Biochemist: The site on this NIPSNAP domain-containing protein from Bacteroidota mixes aromatic and aliphatic side chains with arginines, lysines and glutamates. How does a 92-residue minibinder cover the greasy parts without burying a charge unpaired?

The target sequence is MFIERNVFYLKFGASRAAIQLWKDYLSAAHEFDDQIQARLLTDLSGTGYVLVLELTYPTYAELEPSRCRLTQLPSWREFYQKFIPLCERSERTLYKTEVAY

The starting binder is GRSRAERRAVEMFMRTVEFLKREFADDGEMRRTLDDAARILAQGIDNFLMDFVASLLRGSDSPEARRILRELDRAERDYAEDEARRIERRLQ

A model of the two together, with the target as the first chain:
């Protein structure tokens, strides 16, 4: 089990808009392809204005195909065009799940 | 630390943004979005952002857009192969 964690550092005041954009897009993507396993997280403490998208893959080989499936909806481009101005910086890290209970 | 393959991918992305800003010369909102995209990517690879920029480039039918797309695709493949090699070593 592998996790791709995308951390988006948002502009001041942008959290509500960014959350809504991602929720709407992820809902549409999941309806289109139920193999997409995504979690959208926001910080309850810390620096503020952080949005985390975690994508889960059963094997490393599924990483690129699953990313492609997430971005293939017709609405992807319009969605991301609206998200870009809300974001200051992003970080991407890959994790291997060693154990889960 | 940014790898050589990552730096080259970012360089091709920046070249793509500059080309697209000329293609969208009459669209101030898109030019601002492209500037924001460049600033974000300069701080680290964002695969969604690269996909967004590549999708705009594929929408252009100019010979220059096709040349840039080939170079961008090559740089993205090299970056992905480099990352895969590092990850495969880690998984062994």
């Amino acid at each position: 089990m592998f996790i791709e964690r995308n951390v988006f550092y948002l502009k001041f005041g942008a959290s509500r808009a960014a959350i809504q954009l991602w929720k709407d897009y992820l809902s549409a993507a999941h309806e289109f392809d139920d193999q997409i396993q995504a979690r959208l997280l926001t910080d309850l403490s810390g620096t503020g204005y952080v949005l985390v998208l975690e994508l889960t893959y059963p094997t490393y080989a599924e990483l690129e195909p699953s990313r492609c499936r997430l971005t293939q909806l017709p609405s992807w481009r319009e969605f991301y065009q609206k998200f870009i101005p809300l974001c200051e910086r992003s970080e991407r890290t890959l994790y291997k799940t060693e154990v889960a209970y | 630390g940014r790898s050589r393959a990552e730096r080259r991918a970012v360089e091709m992305f920046m070249r793509t943004v500059e080309f697209l800003k000329r293609e969208f010369a009459d669209d101030g909102e898109m030019r601002r979005t492209l500037d924001d995209a460049a600033r974000i990517l300069a701080q680290g690879i964002d695969n969604f952002l690269m996909d967004f920029v590549a999708s705009l480039l594929r929408g252009s039918d100019s010979p220059e857009a096709r040349r840039i797309l080939r170079e961008l695709d090559r740089a993205e493949r090299d970056y992905a192969e480099d990352e895969a090699r590092r990850i495969e070593r880690r998984l062994q």

Structural biologist: We can compare substitutions against the incumbent, the best design so far. Every structure and binding outcome here is a computer prediction, not a measurement.

Biochemist: So if I introduce I40E and L49S, does predicted binding go down?

Structural biologist: No, it holds steady, and the starting design stays. E40 leaves the target's C87 and hydrogen-bonds to its S90. S49 trades nonpolar contact with the target's Y80 and I84 for a hydrogen bond to Y80. The polar gains may offset the lost packing.

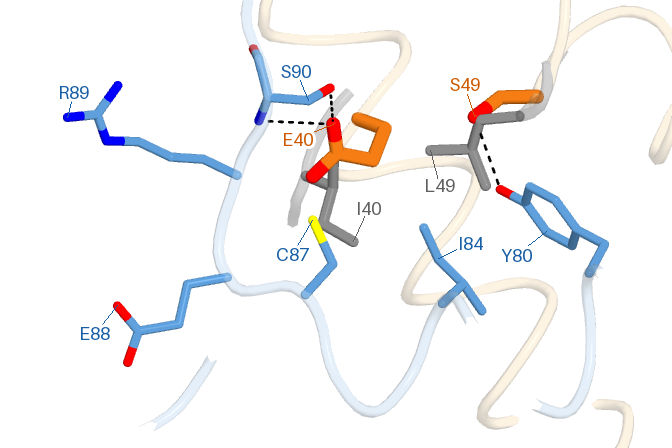
I40E and L49S near target Y80, I84, C87 and S90, with old side chains gray, new ones orange and target residues blue. Each close-up shows one of several predicted models, with close polar atoms joined by dashes; some don't hold up in repeat predictions, and the text doesn't count them.

Biochemist: How is the computed favourability of binding affected by L49Y and F52H?

Structural biologist: It goes down sharply. Binder L49 and F52 normally share the target's Y80 and I84, but this variant cannot be placed reliably, so there are no new contacts to explain the loss.

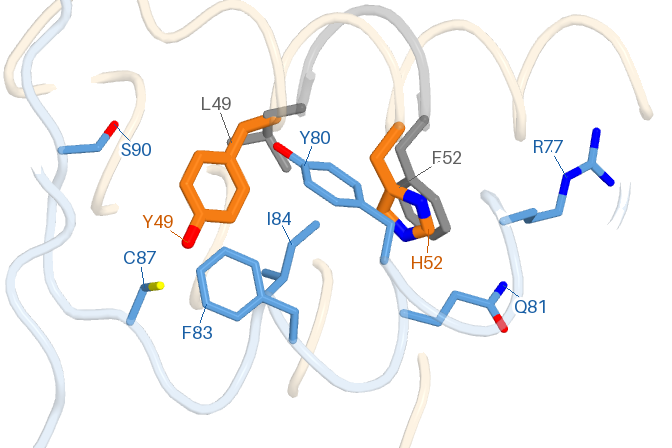
F52H and L49Y beside target R77, Y80, Q81 and I84.

Biochemist: What's the predicted binding outcome of I40M with L91E?

Structural biologist: An improvement, and this becomes the incumbent. M40 keeps isoleucine's contact with the target's C87. On helix 4, E91 gives up the target's F2 but forms a salt bridge with its K96. That charge pairing is a plausible cause, though neither substitution is tested alone.

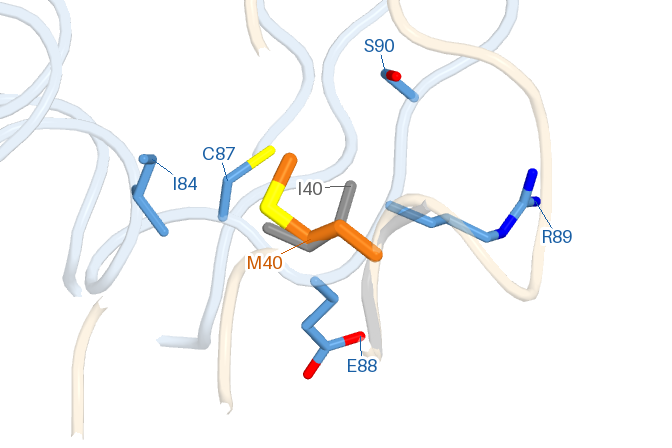
I40M beside target I84, C87 and R89.

Biochemist: Is the Q43D, D46L, F48M variant predicted to bind more tightly than the incumbent?

Structural biologist: No, binding is far weaker. Binder F48 sits among the target's F8, L53, R67, L70, T71, W76 and Y80, whereas methionine reaches only W76 and Y80. L46 cannot make aspartate's hydrogen bonds to the target's Y80 and S90, and D43 only grazes its R89. Any of these losses could contribute.

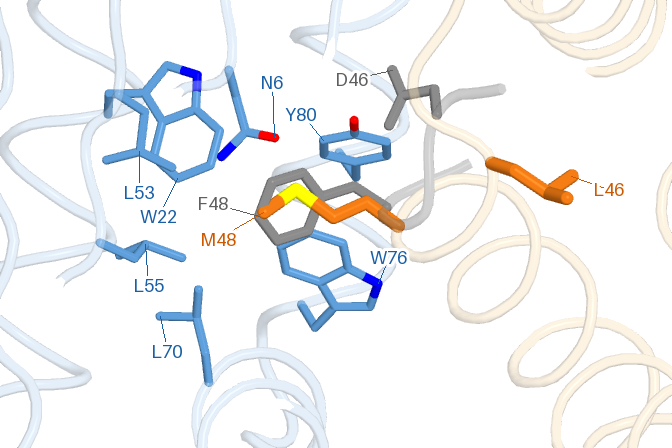
F48M and D46L near target L53, L70, W76 and Y80.

Biochemist: If I introduce F48P and D51K, does modelled binding go down?

Structural biologist: Yes, steeply, and no dependable complex emerges. Proline removes the large ring and could distort helix 3, while lysine puts a positive charge where binder D51 paired with the target's R67.

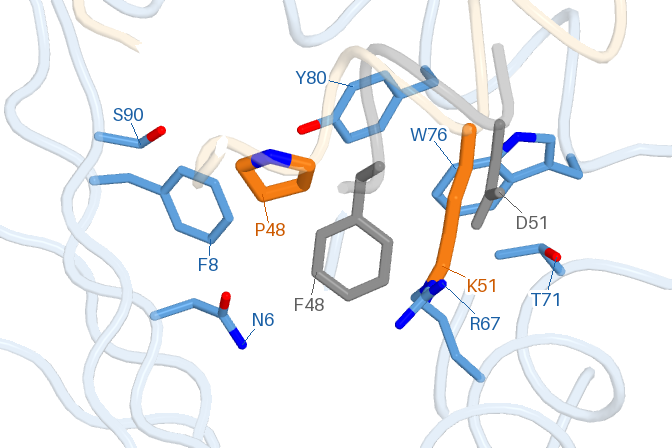
F48P and D51K laid onto the earlier design's pose, near target F8, R67, W76 and Y80.

Biochemist: How do F52H, G59A and I87L affect predicted binding?

Structural biologist: It goes down. H52 keeps phenylalanine's neighbours on the target, R77, Y80, Q81 and I84, and hydrogen-bonds to Q81. A59 still only skims the target's R77, and L87 still meets its Y60. Histidine's polar ring may suit this patch less well, but the contacts show no clear culprit.

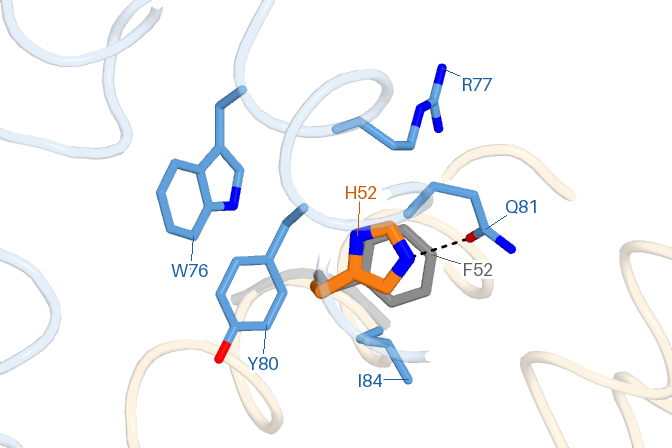
F52H among target R77, Y80, Q81 and I84.

Biochemist: What's the expected outcome of D46E, N47K and E83A?

Structural biologist: A reduction in binding. E46 keeps the hydrogen bond to the target's Y80 but loses S90. K47 pairs with the target's E4, yet sits near its positive R92. A83 gives up glutamate's salt bridge to that arginine and its hydrogen bond to the target's Y60. The new ion pair apparently cannot repay those costs.

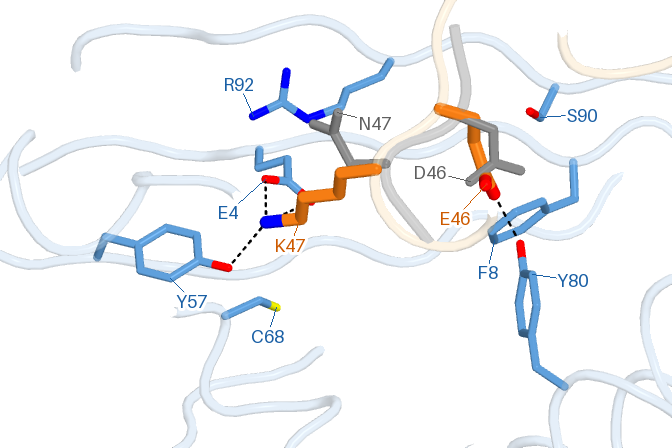
N47K and D46E near target E4, Y80, S90 and R92.

Biochemist: Does the A37W, S55D, A84L variant bind more tightly in the model?

Structural biologist: No, far more weakly. W37 and L84 keep the alanines' target partners, I84 and Y60 respectively, but D55 loses serine's hydrogen bonds to the target's R77. Binder M30 and T33 also lose their target contacts, so tryptophan may be wedging helix 2 away.

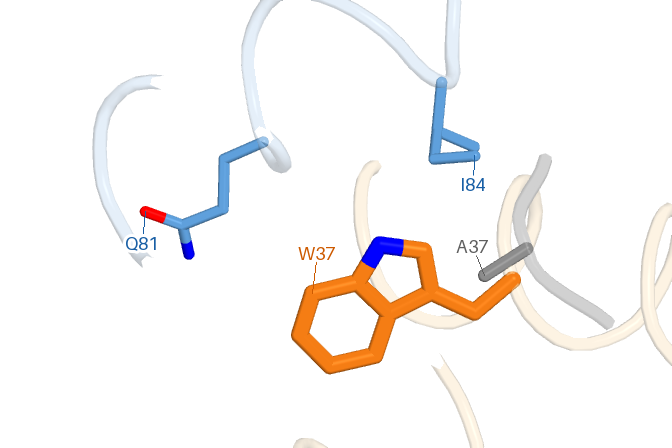
A37W beside target Q81 and I84.

Biochemist: If I introduce L49F, E83R and E91A, does predicted binding drop?

Structural biologist: Yes, greatly, and the binder shifts position. F49 moves off the target's Y80 toward its R89 and S90. R83 loses the salt bridge to the target's R92 and approaches its like-charged R67, while A91 cannot pair with its K96. Both bulk and charge could be at fault.

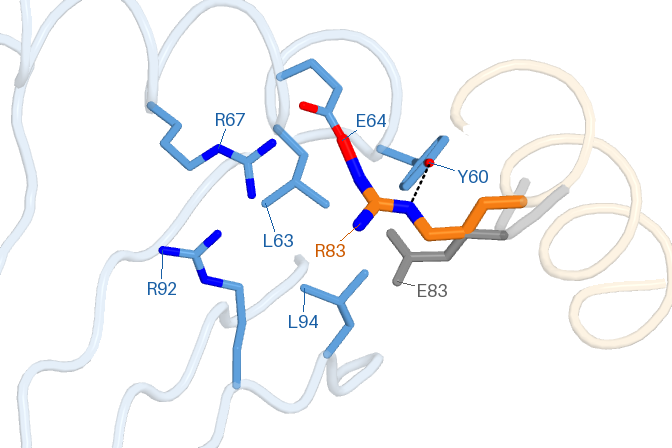
E83R near target Y60, R67, R92 and L94.

Biochemist: What happens to the computed favourability with R39E, F52N and L56I?

Structural biologist: It falls a long way, leaving no trustworthy arrangement to inspect. E39 should relieve binder R39's repulsion from the target's K11. However, small, polar N52 is probably a poor cover for the target's Y80 and I84, and I56 alters a side chain resting against its R77.

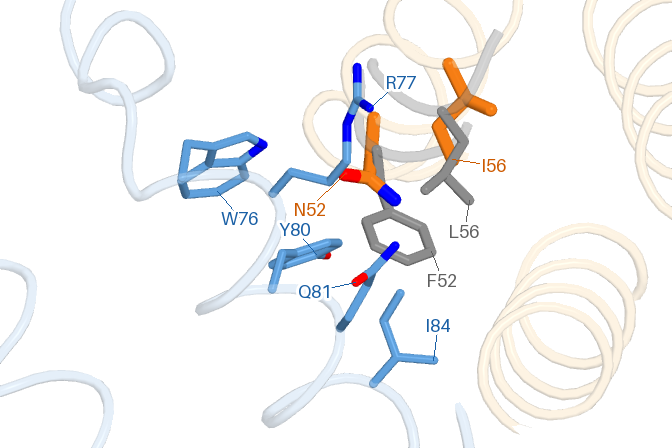
F52N and L56I near target R77, Y80 and I84.

Biochemist: What's the predicted outcome of N47L and F52Y?

Structural biologist: No meaningful shift, so the incumbent stays. L47 lies against the target's R67 and R92, as asparagine does. Y52 keeps phenylalanine's contacts and hydrogen-bonds to the target's Q81, while binder D46 loses its bond to the target's Y80. Gains and losses may cancel.

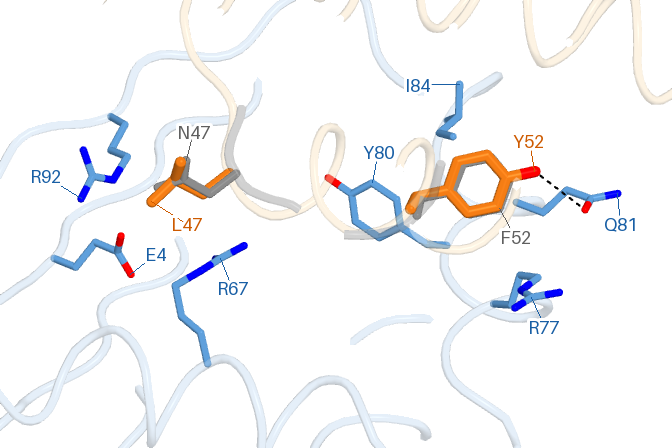
F52Y and N47L near target R67, Y80, Q81 and R92.

Biochemist: Is the D36A, N47L, A80L variant expected to bind more tightly than the incumbent?

Structural biologist: Yes, it binds more tightly and takes over as incumbent. A36, like the aspartate before it, hardly reaches the target. L47 stays against the target's R67 and R92, whose hydrocarbon stems can accommodate leucine. L80 retains the backbone hydrogen bond to the target's Y60. These similar contacts don't explain the gain, and no single substitution can take credit.

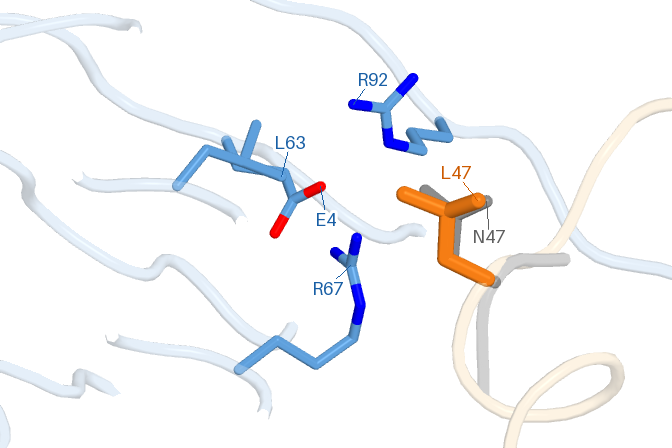
N47L beside target R67 and R92.

Biochemist: If I add A37L, D46E and L80E to that, does modelled binding go down?

Structural biologist: Yes, it drops heavily. L37 still meets the target's I84. E46 again loses the target's S90, suggesting that the longer side chain fits poorly. E80 forms a salt bridge with the target's R67, but also brings negative charge close to its E64.

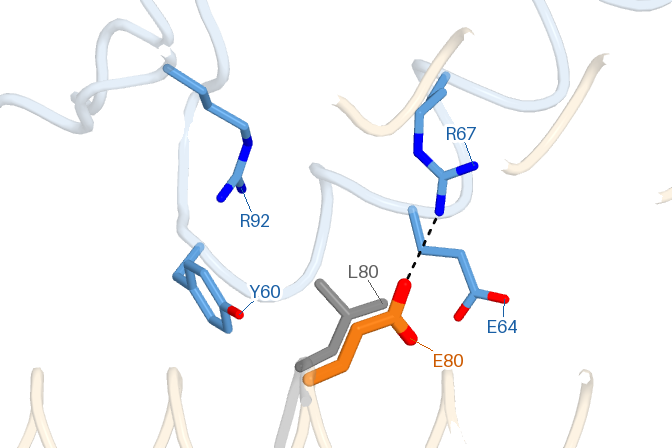
L80E near target Y60, E64 and R67.

Biochemist: How is predicted binding affected by L47E, L49I and L56Q?

Structural biologist: It goes down markedly, even though E47 forms salt bridges with the target's R67 and R92. I49 loses the target's Y80, and Q56 all but leaves its R77. Ion pairs carry a desolvation cost, and here they may not compensate for lost packing.

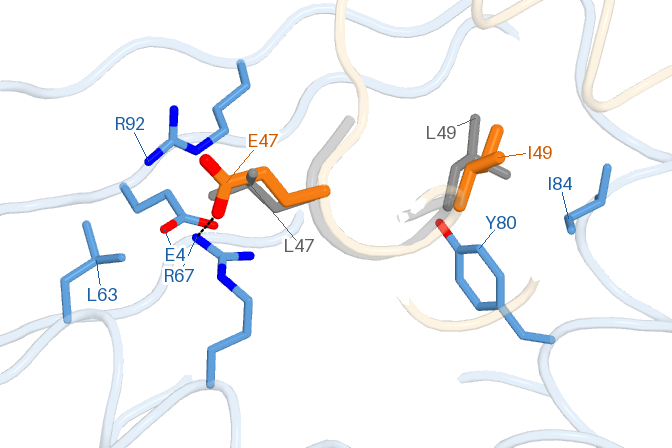
L47E and L49I near target R67, Y80, I84 and R92.

Biochemist: What's the computed binding outcome of F52M, L56D and E91Y?

Structural biologist: A large reduction. M52 keeps the target's R77 and Y80 but loses its Q81 and I84. D56 gains a salt bridge to that R77, while Y91 touches the target's K96 without pairing with it. One ion pair replaces another, and the reduced coverage may tip the balance.

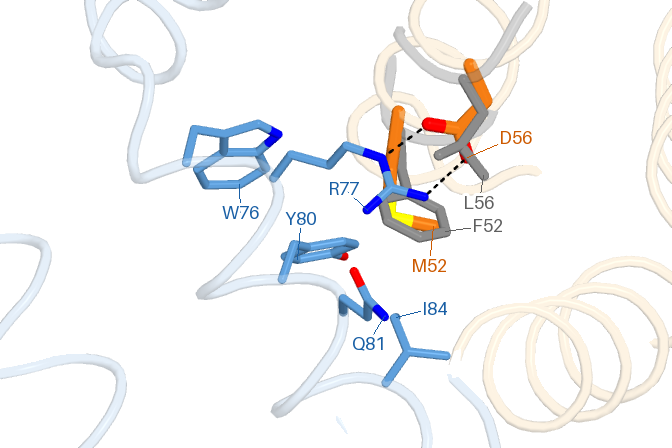
F52M and L56D near target R77, Y80, Q81 and I84.

Biochemist: Is the F52Y, G59E variant predicted to bind more tightly?

Structural biologist: No, binding is essentially unchanged, and the incumbent stands. Y52 keeps the ring contacts, reaches the target's W76 and hydrogen-bonds to its Q81. E59 pairs with the target's R77, where glycine has no lasting contact. Water may compete too well for these polar groups to yield a gain.

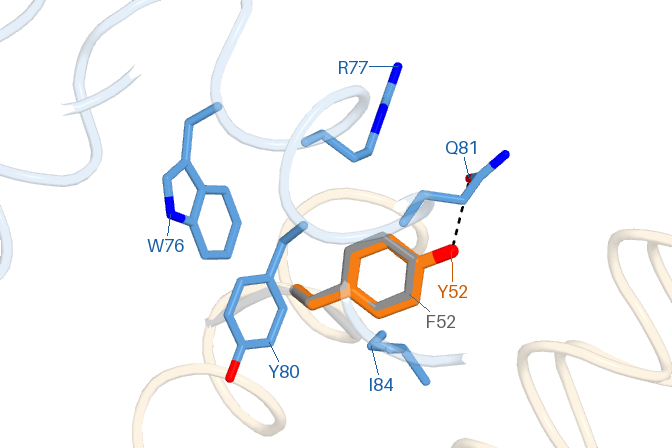
F52Y among target W76, R77, Y80, Q81 and I84.

Biochemist: If I introduce T33W, F52V and A84L, does expected binding go down?

Structural biologist: No, it holds steady, with no change of incumbent. V52 loses the target's Q81 and I84, but W33 lies across both, reaches its P85 and hydrogen-bonds to the Q81 backbone. L84 stays against the target's Y60. Tryptophan may be covering the surface that valine vacates.

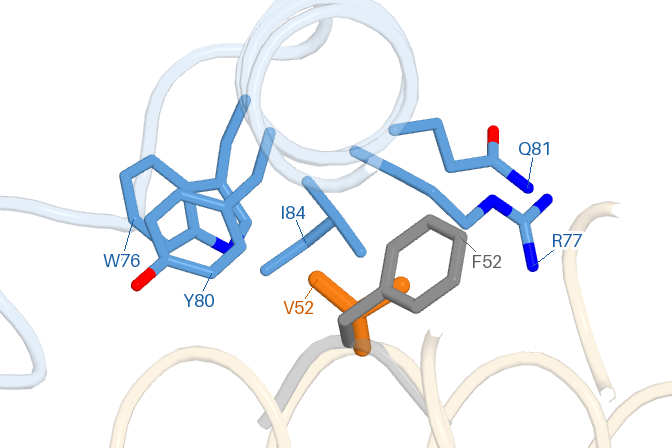
F52V near target W76, R77, Y80, Q81 and I84.

Biochemist: How does computed favourability respond to R4E, T33I and E83L?

Structural biologist: It goes down sharply. Binder position 4 stays off the interface, and I33 keeps threonine's contacts with the target's Q81 and I84. L83 loses the hydrogen bond to the target's Y60 and the salt bridge to its R92. That is the likeliest cause, since every design replacing this glutamate fares worse.

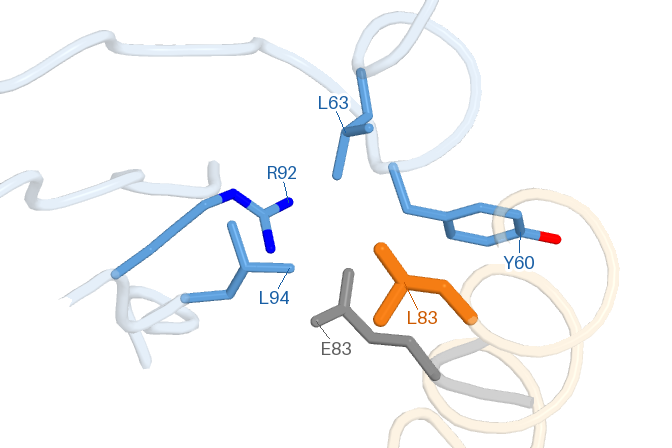
E83L near target Y60, L63, R92 and L94.

Biochemist: Which design comes out best overall?

Structural biologist: The one carrying I40M and L91E together with D36A, N47L and A80L. It has a confidently modelled interface and is predicted to bind better than the starting design.

Its sequence is GRSRAERRAVEMFMRTVEFLKREFADDGEMRRTLDAAARMLAQGIDLFLMDFVASLLRGSDSPEARRILRELDRAERDYLEDEARRIERREQ

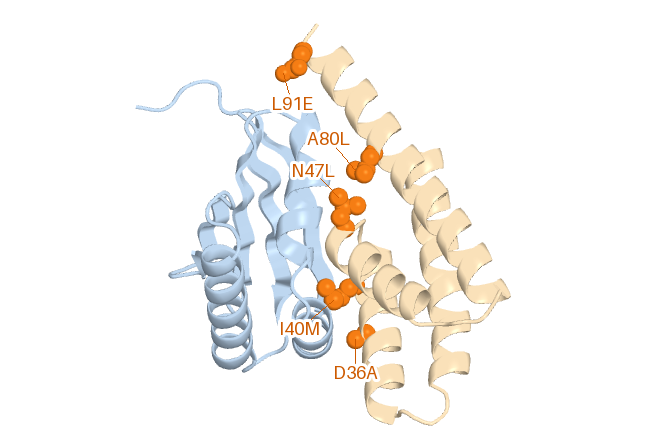
The final complex, with the target pale blue, the binder pale orange and side chains that differ from the start as orange spheres.

Biochemist: What does this target want from a binder?

Structural biologist: The predictions favor a nonpolar centre on helix 3, though substitutions always come in groups, so individual roles are inferred. Keep binder F48 among the target's L53, L70, W76 and Y80. Position 52 suits phenylalanine or tyrosine, with valine tolerated in the design containing W33. Leucine suits 47, 49 and 56, although serine at 49 is tolerated alongside E40.

Around that centre, they favor precisely placed polar groups: binder D46 for the target's Y80 and S90, D51 for its R67, S55 for its R77, E83 for its Y60 and R92, and E91 for its K96.

They argue against bulk at binder position 37, aromatic rings at 49, histidine or asparagine at 52, and positive charge facing the target's arginines. Avoid trading established packing for extra salt bridges, which do not by themselves ensure tighter predicted binding.